The target is an LptE family protein: MILGVLAASLAACGYRLAGQSTKLPDPVRTIAIPVFANDTAEPDLELTVTRAVTEKFQHDGRLAVVPSAGADSVLTATITGYTLEPMAYDAENKATQYRVRLKVKIKFEDKVGQGVAIERAVNAQWDYKLGASITQAETARQDAIIEAARYLGDRLIGLLLEGF

The starting design is a 79-residue helical minibinder: WPKEKFEKIKRYLNQKNLTLEQIQQIIQQEYQEWKFLLDYFKNDNDEEEKEELKEFLKELLELMKEYQKKFKKKKFLKR

Here is the predicted structure of the unmutated complex.
């Protein structure tokens, strides 16, 4: 029983334990996440995206989020694309569902280890329905931006701390 | 909400050292986004909301003209 449970747990637990350790060197314990640059025409997008990503790293907890001065590592990023794409139509060929897409170019720099730098383009998306009014459509779009930003945060955690 | 959004746009444009072309692109994209919603809901009965959006679109065009004049004046003063 103990050996059999350990073997099954080692298959899942071993995967999880290996996947739970970071790919970063041991001295990297803190991360700075300066406000992202915004190269899109959508105002304040950088504030929404930076907040969502920062919250994801804070919730993950493997790296403490700190100010840039003295941080072990820095994640800098530029939001390079913001698009809305129709995804569904009603019987009158009127678009009823849209997809928010965020394109972000990131640069992660290890300041205390071997000086590793990771540069990647990362995409995130979230679908929304327009609803019944102009106000509802705008609220839904803003909510979808937040959700896409949260998805981006999950993608970045995977990329930087788990290797994918 | 249109007034709050308009003030956010003005603040965003003032925070960066943007070229006239970049400012025009930002204003044009905002205009097109709101114009799309106005057209999408044009058959809706909420005439007050549509009129508020029409006024916001007009203000965006006026803002673009203000920046065009500002950059023309700035270029003249560099002489």
């Amino acid at each position: 029983m103990i050996l059999g449970v350990l073997a099954a747990s080692l298959a899942a637990c071993g995967y999880r334990l290996a996947g739970q350790s970071t790919k970063l060197p041991d001295p990297v314990r803190t991360i700075a996440i300066p406000v992202f640059a915004n190269d899109t025409a959508e105002p304040d997008l950088e504030l929404t995206v930076t907040r969502a990503v920062t919250e994801k790293f804070q919730h993950d907890g493997r790296l403490a989020v700190v100010p840039s001065a003295g941080a072990d590592s820095v994640l800098t990023a530029t939001i390079t694309g913001y698009t809305l794409e129709p995804m569904a139509y009603d019987a009158e060929n009127k678009a009823t569902q849209y997809r928010v897409r965020l394109k972000v170019k990131i640069k992660f720099e290890d300041k205390v280890g071997q000086g590793v730098a990771i540069e990647r383009a990362v995409n995130a998306q979230w679908d929304y329905k327009l609803g019944a009014s102009i106000t509802q459509a705008e609220t839904a779009r803003q909510d979808a931006i937040i959700e896409a930003a949260r998805y981006l945060g999950d993608r970045l955690i995977g990329l930087l701390l788990e290797g994918f | 909400w249109p007034k709050e959004k308009f003030e956010k746009i003005k603040r965003y444009l003032n925070q960066k050292n943007l070229t006239l072309e970049q400012i025009q692109q930002i204003i044009q994209q905002e205009y097109q986004e709101w114009k799309f919603l106005l057209d999408y809901f044009k058959n809706d009965n909420d005439e007050e909301e549509k009129e508020e959006l029409k006024e916001f679109l007009k203000e965006l065009l006026e803002l673009m003209k203000e920046y065009q004049k500002k950059f023309k004046k700035k270029k003249f003063l560099k002489r």

The site spans an acidic target loop from Asn38 to Asp44, a patch around Lys94 and Tyr98, and a loop running from Leu130 into the helix bearing Ile134, Glu138 and Arg141. The binder's first helix and the early part of its second face the acidic loop. Further along the second, Phe36, Tyr40 and Phe41 cover the surface around target Leu130, while the third helix reaches target Ile134. All structures and binding effects here are computed, not measured. Each step mutates the parent, the best design so far.

The outcome of methionine in place of Trp1 is a large predicted gain in binding. At the binder's N-terminus, tryptophan lay against target Ile134 and hydrogen-bonded to Thr135, whereas methionine rests on Glu138. Binder Tyr12 and Lys16 also pick up polar contacts with target Glu46, so the slimmer side chain may let the whole binder settle differently. This variant becomes the parent.

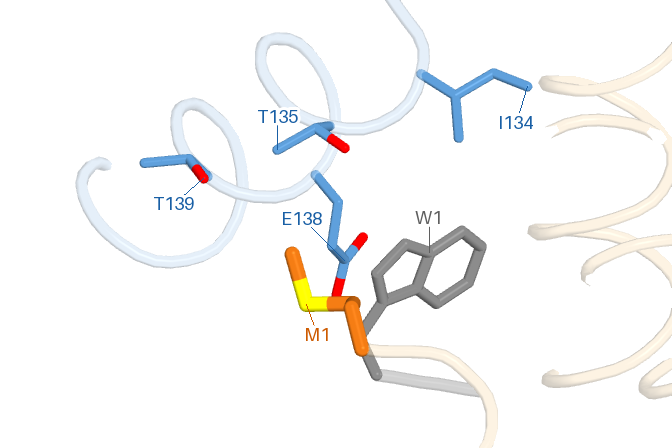
Methionine (orange) in place of Trp1 (gray), with target Ile134, Thr135 and Glu138 in blue. Each close-up shows one of several predicted models, with close polar atoms joined by dashes; the text counts only contacts that most of the models share.

With tryptophan in place of Gln25, lysine in place of Ile26 and methionine in place of Leu37, the binder is predicted to bind far more loosely. It cannot be placed reliably on the target. In the parent, Ile26 covers target Ala41 and Pro43, and Leu37 meets Ile134. A charge may suit that first nonpolar patch poorly, though the three mutations cannot be separated.

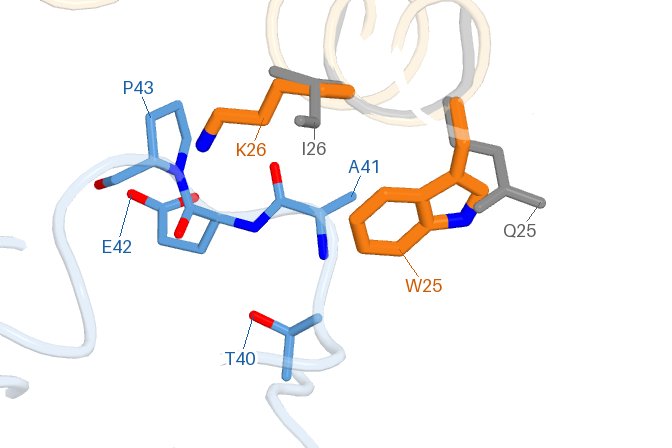
Lysine for Ile26 and tryptophan for Gln25, overlaid on the parent's pose near target Ala41 and Pro43.

The next step puts arginine in place of Lys5, leucine in place of Ile9 and glutamate in place of Gln29, and the result is a much looser predicted binder than the parent. Arg5 gains a salt bridge to target Glu42 but remains near the positive Arg141. Glu29 loses glutamine's hydrogen bond to Glu42, as expected when an amide becomes a carboxylate, and the links to target Glu46 disappear. These losses may outweigh the new bridge.

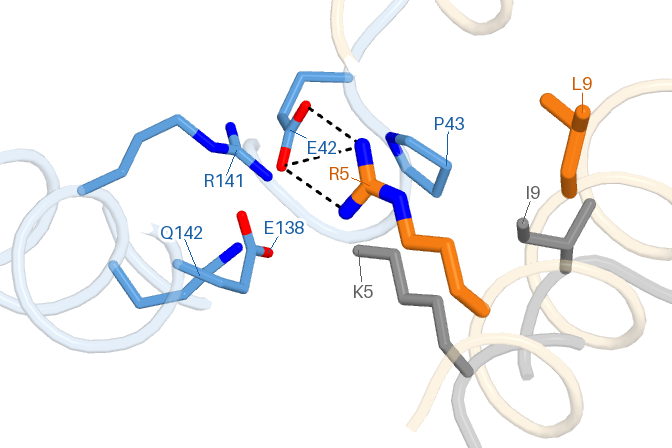
Arginine for Lys5 and leucine for Ile9, with target Glu42, Pro43 and Arg141.

The outcome of glutamate in place of Lys5, tyrosine in place of Trp34, aspartate in place of Glu52 and leucine in place of Lys73 is a large computed loss of binding. Trp34 had leaned on target Ile134 and Glu138, Lys5 lay near Arg141, and the other two made no lasting contact. Without a dependable model of the complex, the cause stays open.

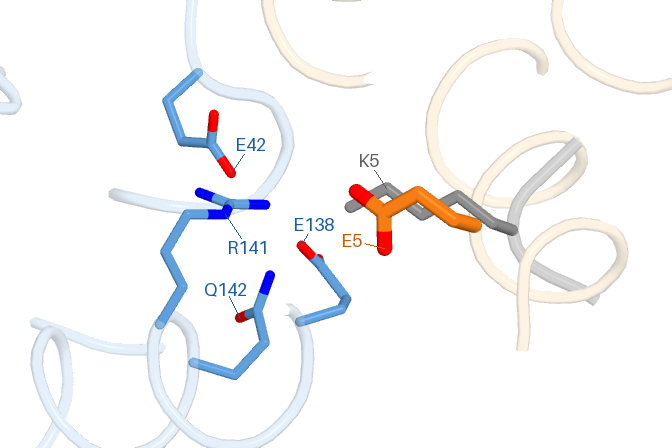
Glutamate for Lys5, with target Glu42, Glu138 and Arg141.

After lysine goes in place of Glu21, phenylalanine in place of Trp34 and serine in place of Tyr40, the binder is expected to hold far more weakly. No clear binding mode emerges. The parent's Tyr40 lies across target Lys94, Ala95 and Leu130 and hydrogen-bonds to the Ala95 backbone. Serine is probably too small to fill that space, although the smaller ring at 34 may also contribute.

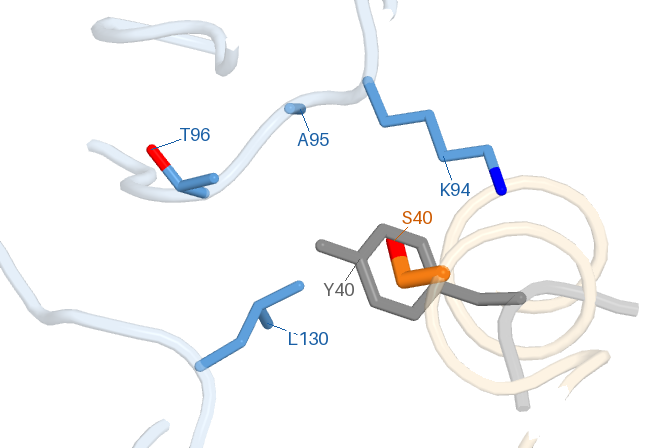
Serine for Tyr40, with target Lys94, Ala95 and Leu130.

Valine in place of Met1, arginine in place of Glu33 and arginine in place of Phe41 come next, giving a far looser predicted binder. Its position is uncertain, but the parent suggests why it suffers. Phe41 nestles against the uncharged target stretch from Gly131 to Ala137, which offers arginine no countercharge, and reversing Glu33 could turn a salt bridge with target Arg141 into repulsion.

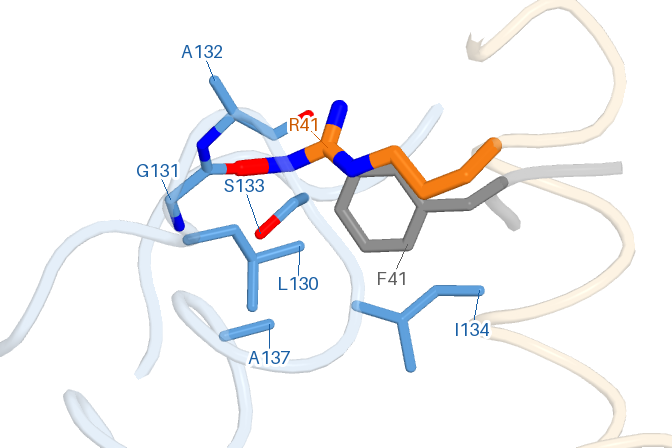
Arginine for Phe41, with target Leu130 through Ile134 and Ala137.

The outcome of arginine in place of Lys8 and of Glu30, with glycine in place of Leu37 and of Glu49, is a steep drop in predicted binding. The modelled arrangement is unreliable. Leu37 and Glu49 both touched target Ile134, and Glu49 hydrogen-bonded to Thr135. Glycine removes those side chains and tends to destabilize helices, either of which could explain the loss.

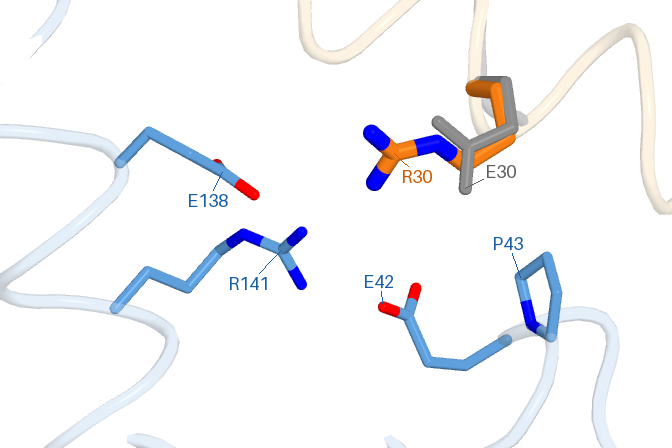
Arginine for Glu30, overlaid on the parent's pose near target Glu42, Pro43 and Arg141.

With leucine in place of Tyr12, aspartate in place of Glu30, tryptophan in place of Tyr40 and isoleucine in place of Phe41, binding is expected to be much weaker. No convincing complex forms in the model, perhaps because both ends of the interface change at once. Leucine cannot make tyrosine's hydrogen bonds to target Asn38 and Glu46, and the aromatic pair beside the target's Leu130 loop changes shape.

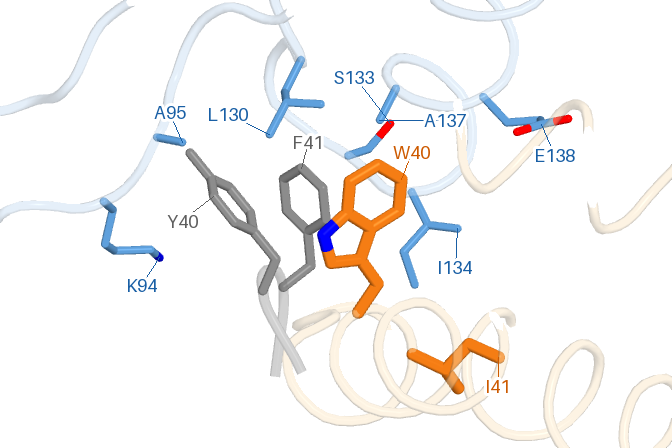
Tryptophan for Tyr40 and isoleucine for Phe41, overlaid on the parent's pose near target Lys94, Leu130 and Ile134.

Histidine in place of Tyr40 is tested alone, and the result is a far looser predicted binder than the parent. In this background, that mutation is enough to leave the binder's placement unresolved. The smaller, more polar ring may cover target Lys94, Ala95 and Leu130 less well with these neighbours around it, but there are no trustworthy new contacts to check.

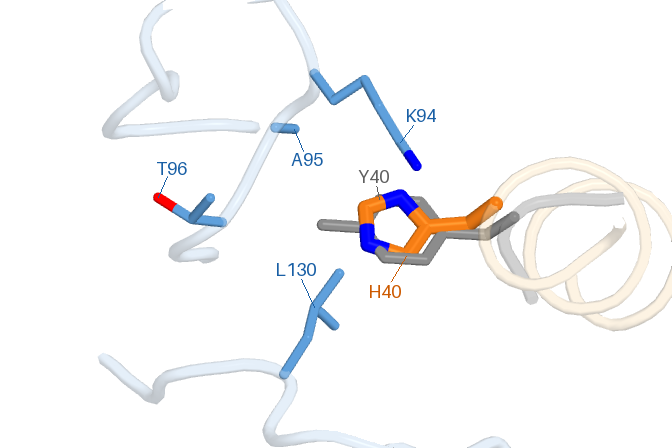
Histidine for Tyr40, with target Lys94, Ala95, Thr96 and Leu130.

The outcome of glycine in place of Lys8, methionine in place of Glu33 and lysine in place of both Leu37 and Tyr40 is a large predicted loss. The binder finds no well-defined seat. Judging from the parent, the lysines would bring charge to target Ile134 and Leu130, close to the positive Lys94, while methionine would forfeit the salt bridge to Arg141.

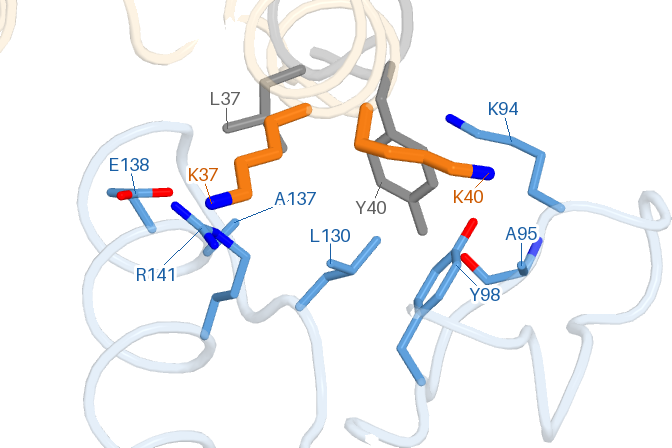
Lysines for Tyr40 and Leu37, overlaid on the parent's pose near target Lys94, Leu130 and Ala137.

After methionine goes in place of Lys5, the binder is predicted to bind more loosely. Lysine sat near target Arg141, and methionine makes no persistent contact. Removing a repulsion would ordinarily help, so the contacts do not explain this result. The parent still carries only the Met1 mutation.

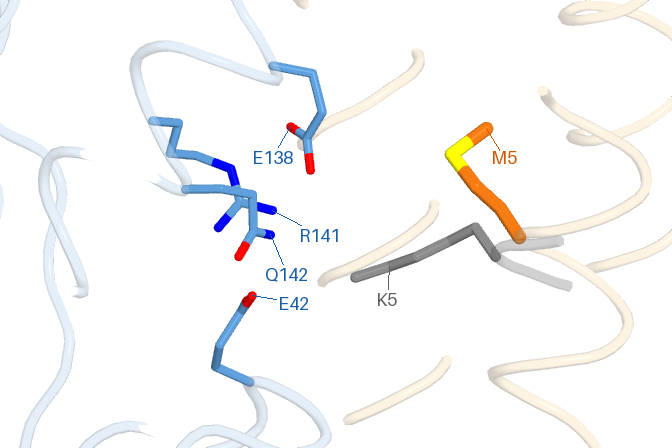
Methionine for Lys5, with target Glu42, Glu138 and Arg141.

The next step puts arginine in place of Tyr12, tyrosine in place of Ile26 and of Leu38, and leucine in place of Phe36, yielding a much weaker predicted binder. Its orientation is undetermined. The mutations disturb Tyr12 and Ile26, both against target Pro43, and remove the ring that met target Tyr98 and Leu130. None can be singled out.

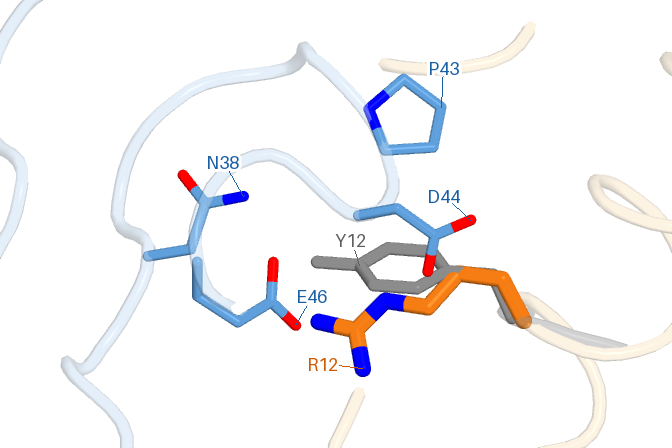
Arginine for Tyr12, overlaid on the parent's pose near target Asn38, Pro43, Asp44 and Glu46.

The outcome of lysine in place of Glu30, tyrosine in place of Trp34, methionine in place of Phe36 and histidine in place of Tyr40 is a predicted gain in binding. Lys30 turns a repulsion with target Glu42 into a salt bridge, though it lies near Arg141. Tyr34 gives up tryptophan's contact with target Ile134 but hydrogen-bonds to Glu138 and Arg141. Met36 only grazes target Tyr98, while His40 keeps tyrosine's hydrogen bonds and its contact with Lys94 and Leu130. Binder Lys8 also pairs with target Asp44.

Histidine alone was very costly, so its companions apparently compensate for it or help seat it, plausibly through the new polar contacts. All four mutations pass into the new parent.

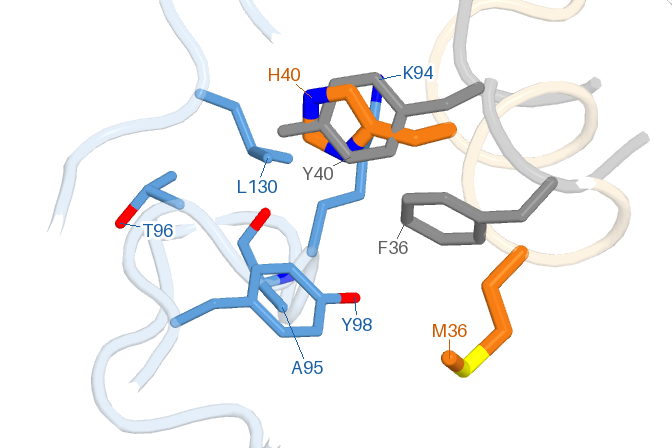
Histidine for Tyr40 and methionine for Phe36, with target Lys94, Ala95, Tyr98 and Leu130.

With glutamine in place of Glu33, the binder is expected to bind about as before. The amide keeps the contact with target Leu84 and relieves the repulsion with Glu42. However, binder Lys5 again approaches target Arg141, and His40 loses its packing against Lys94, so the effects may cancel. The parent keeps Glu33.

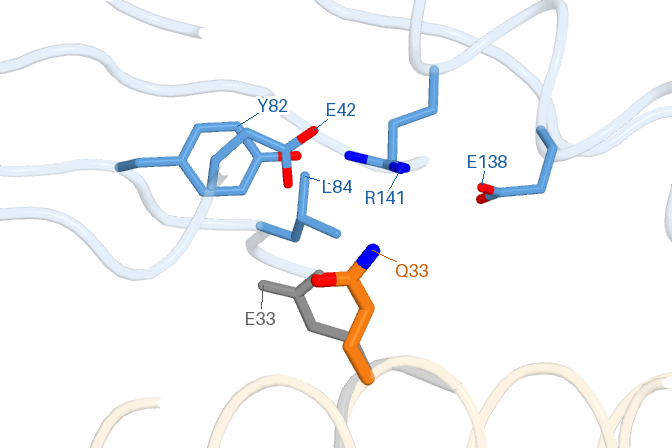
Glutamine for Glu33, with target Glu42, Leu84 and Arg141.

Methionine in place of both Lys5 and Tyr12 is tried with arginine in place of Lys16, and the result is a tighter predicted binder than the parent. Met5, Met12 and the unchanged Ile9 gather around target Pro43, with Met12 also reaching Ala41. Tyrosine's hydrogen bonds are gone, but Arg16 bonds to the backbone of target Asn38 and Thr40, where lysine reached only Asn38. Met5 was unfavorable alone in an earlier parent, so any benefit from it probably depends on these surroundings. All three are carried forward.

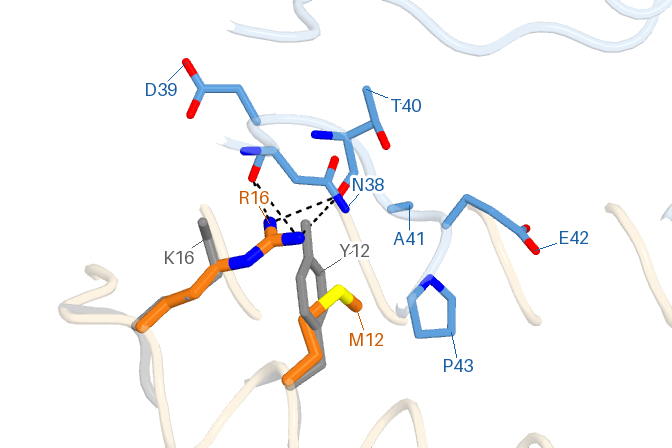
Methionine for Tyr12 and arginine for Lys16, with target Asn38, Thr40, Ala41 and Pro43.

The outcome of tyrosine in place of Glu33, serine in place of Met36 and leucine in place of both Phe41 and Glu49 is a large computed loss. Tyr33 adds contacts with target Tyr98, Tyr128 and Arg141, and Ser36 hydrogen-bonds to Tyr98. But Leu41 no longer reaches target Ala137, and Leu49 cannot accept hydrogen bonds from Thr135 and the Ile134 backbone. The hold on the start of that target helix may matter more than the added contacts.

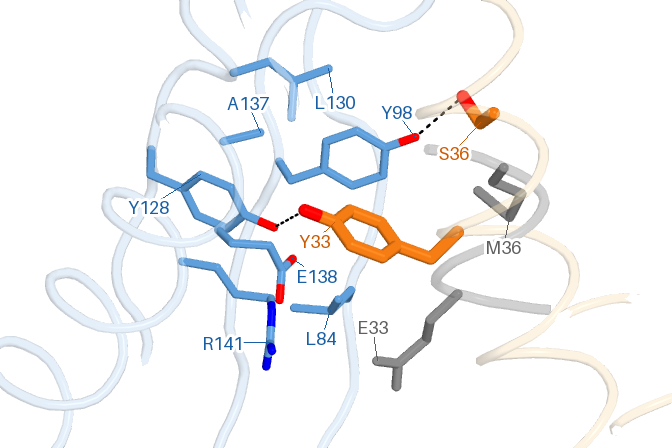
Tyrosine for Glu33 and serine for Met36, with target Leu84, Tyr98 and Tyr128.

After tyrosine goes in place of Arg16 and of Glu49, glutamate in place of His40 and aspartate in place of Leu53, the binder is predicted to bind far more loosely. Neither tyrosine engages the target steadily, so hydrogen bonds vanish at both ends of the site. Asp53 only skims target Ile134, which leucine had covered. Glu40 bonds to target Ala95 and Tyr98, apparently too little to compensate.

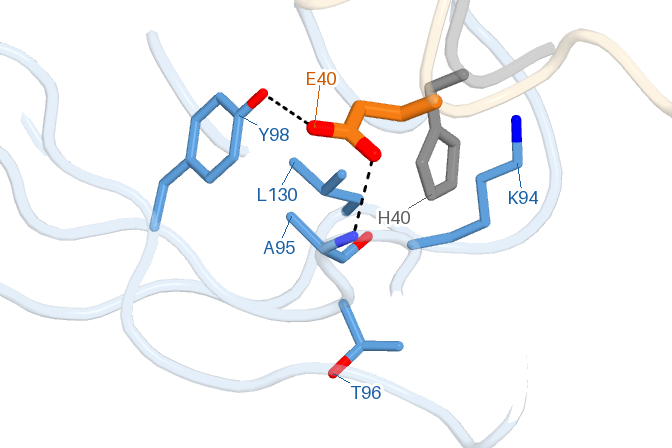
Glutamate for His40, with target Lys94, Ala95, Tyr98 and Leu130.

Tyrosine in place of each of Ile9, Leu37 and His40 comes next, giving a looser predicted binder than the parent. Tyr9 stays on target Pro43, and Tyr37 gains contact with Ile134, Ala137 and Glu138. The restored Tyr40, however, lacks the hydrogen bonds to target Lys94 and Ala95, and binder Met5 and Gln29 lose their hold on the acidic loop. The added bulk may shift the binder out of register.

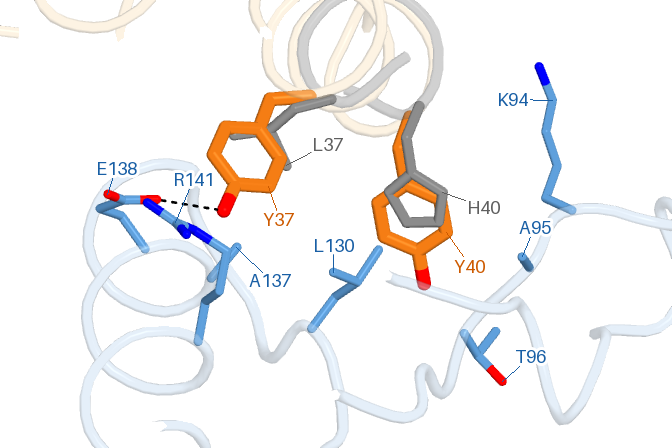
Tyrosines for His40 and Leu37, with target Lys94, Leu130, Ala137 and Glu138.

The best design overall carries Met1, Met5, Met12, Arg16, Lys30, Tyr34, Met36 and His40. It is predicted to bind far better than the starting design, with a confidently modelled interface.

Its sequence is: MPKEMFEKIKRMLNQRNLTLEQIQQIIQQKYQEYKMLLDHFKNDNDEEEKEELKEFLKELLELMKEYQKKFKKKKFLKR

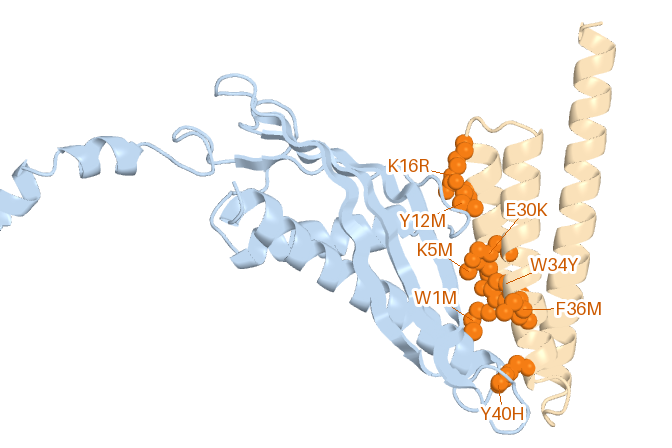
The whole final complex, with the target pale blue, the binder pale orange and side chains that differ from the start as orange spheres.

The predictions favor a binder that holds both ends of this site. At the acidic loop, that means nonpolar side chains at binder positions 5, 9, 12 and 26 around target Ala41 and Pro43, a donor such as Arg16 for the loop's backbone, and lysines at 8 and 30 facing Asp44 and Glu42. At the target helix, they favor binder Phe41 and Leu53 against Ile134, Glu49 accepting hydrogen bonds at the helix's start, and Tyr34 bridging Glu138 and Arg141. Binder position 40 suits a ring that lies on target Lys94 and Leu130 while bonding to the Ala95 backbone, with the choice of tyrosine or histidine depending on the other residues. Only methionine at position 1 shows its benefit in isolation, so most of these preferences are inferred from combinations.

The predictions disfavor combinations that put charge at binder positions 26, 37, 40, 41 or 53, glycine in the contacting helices, or extra bulk at the expense of existing hydrogen bonds. A mutation disfavored alone can still belong in a better design, as Met5 and His40 do.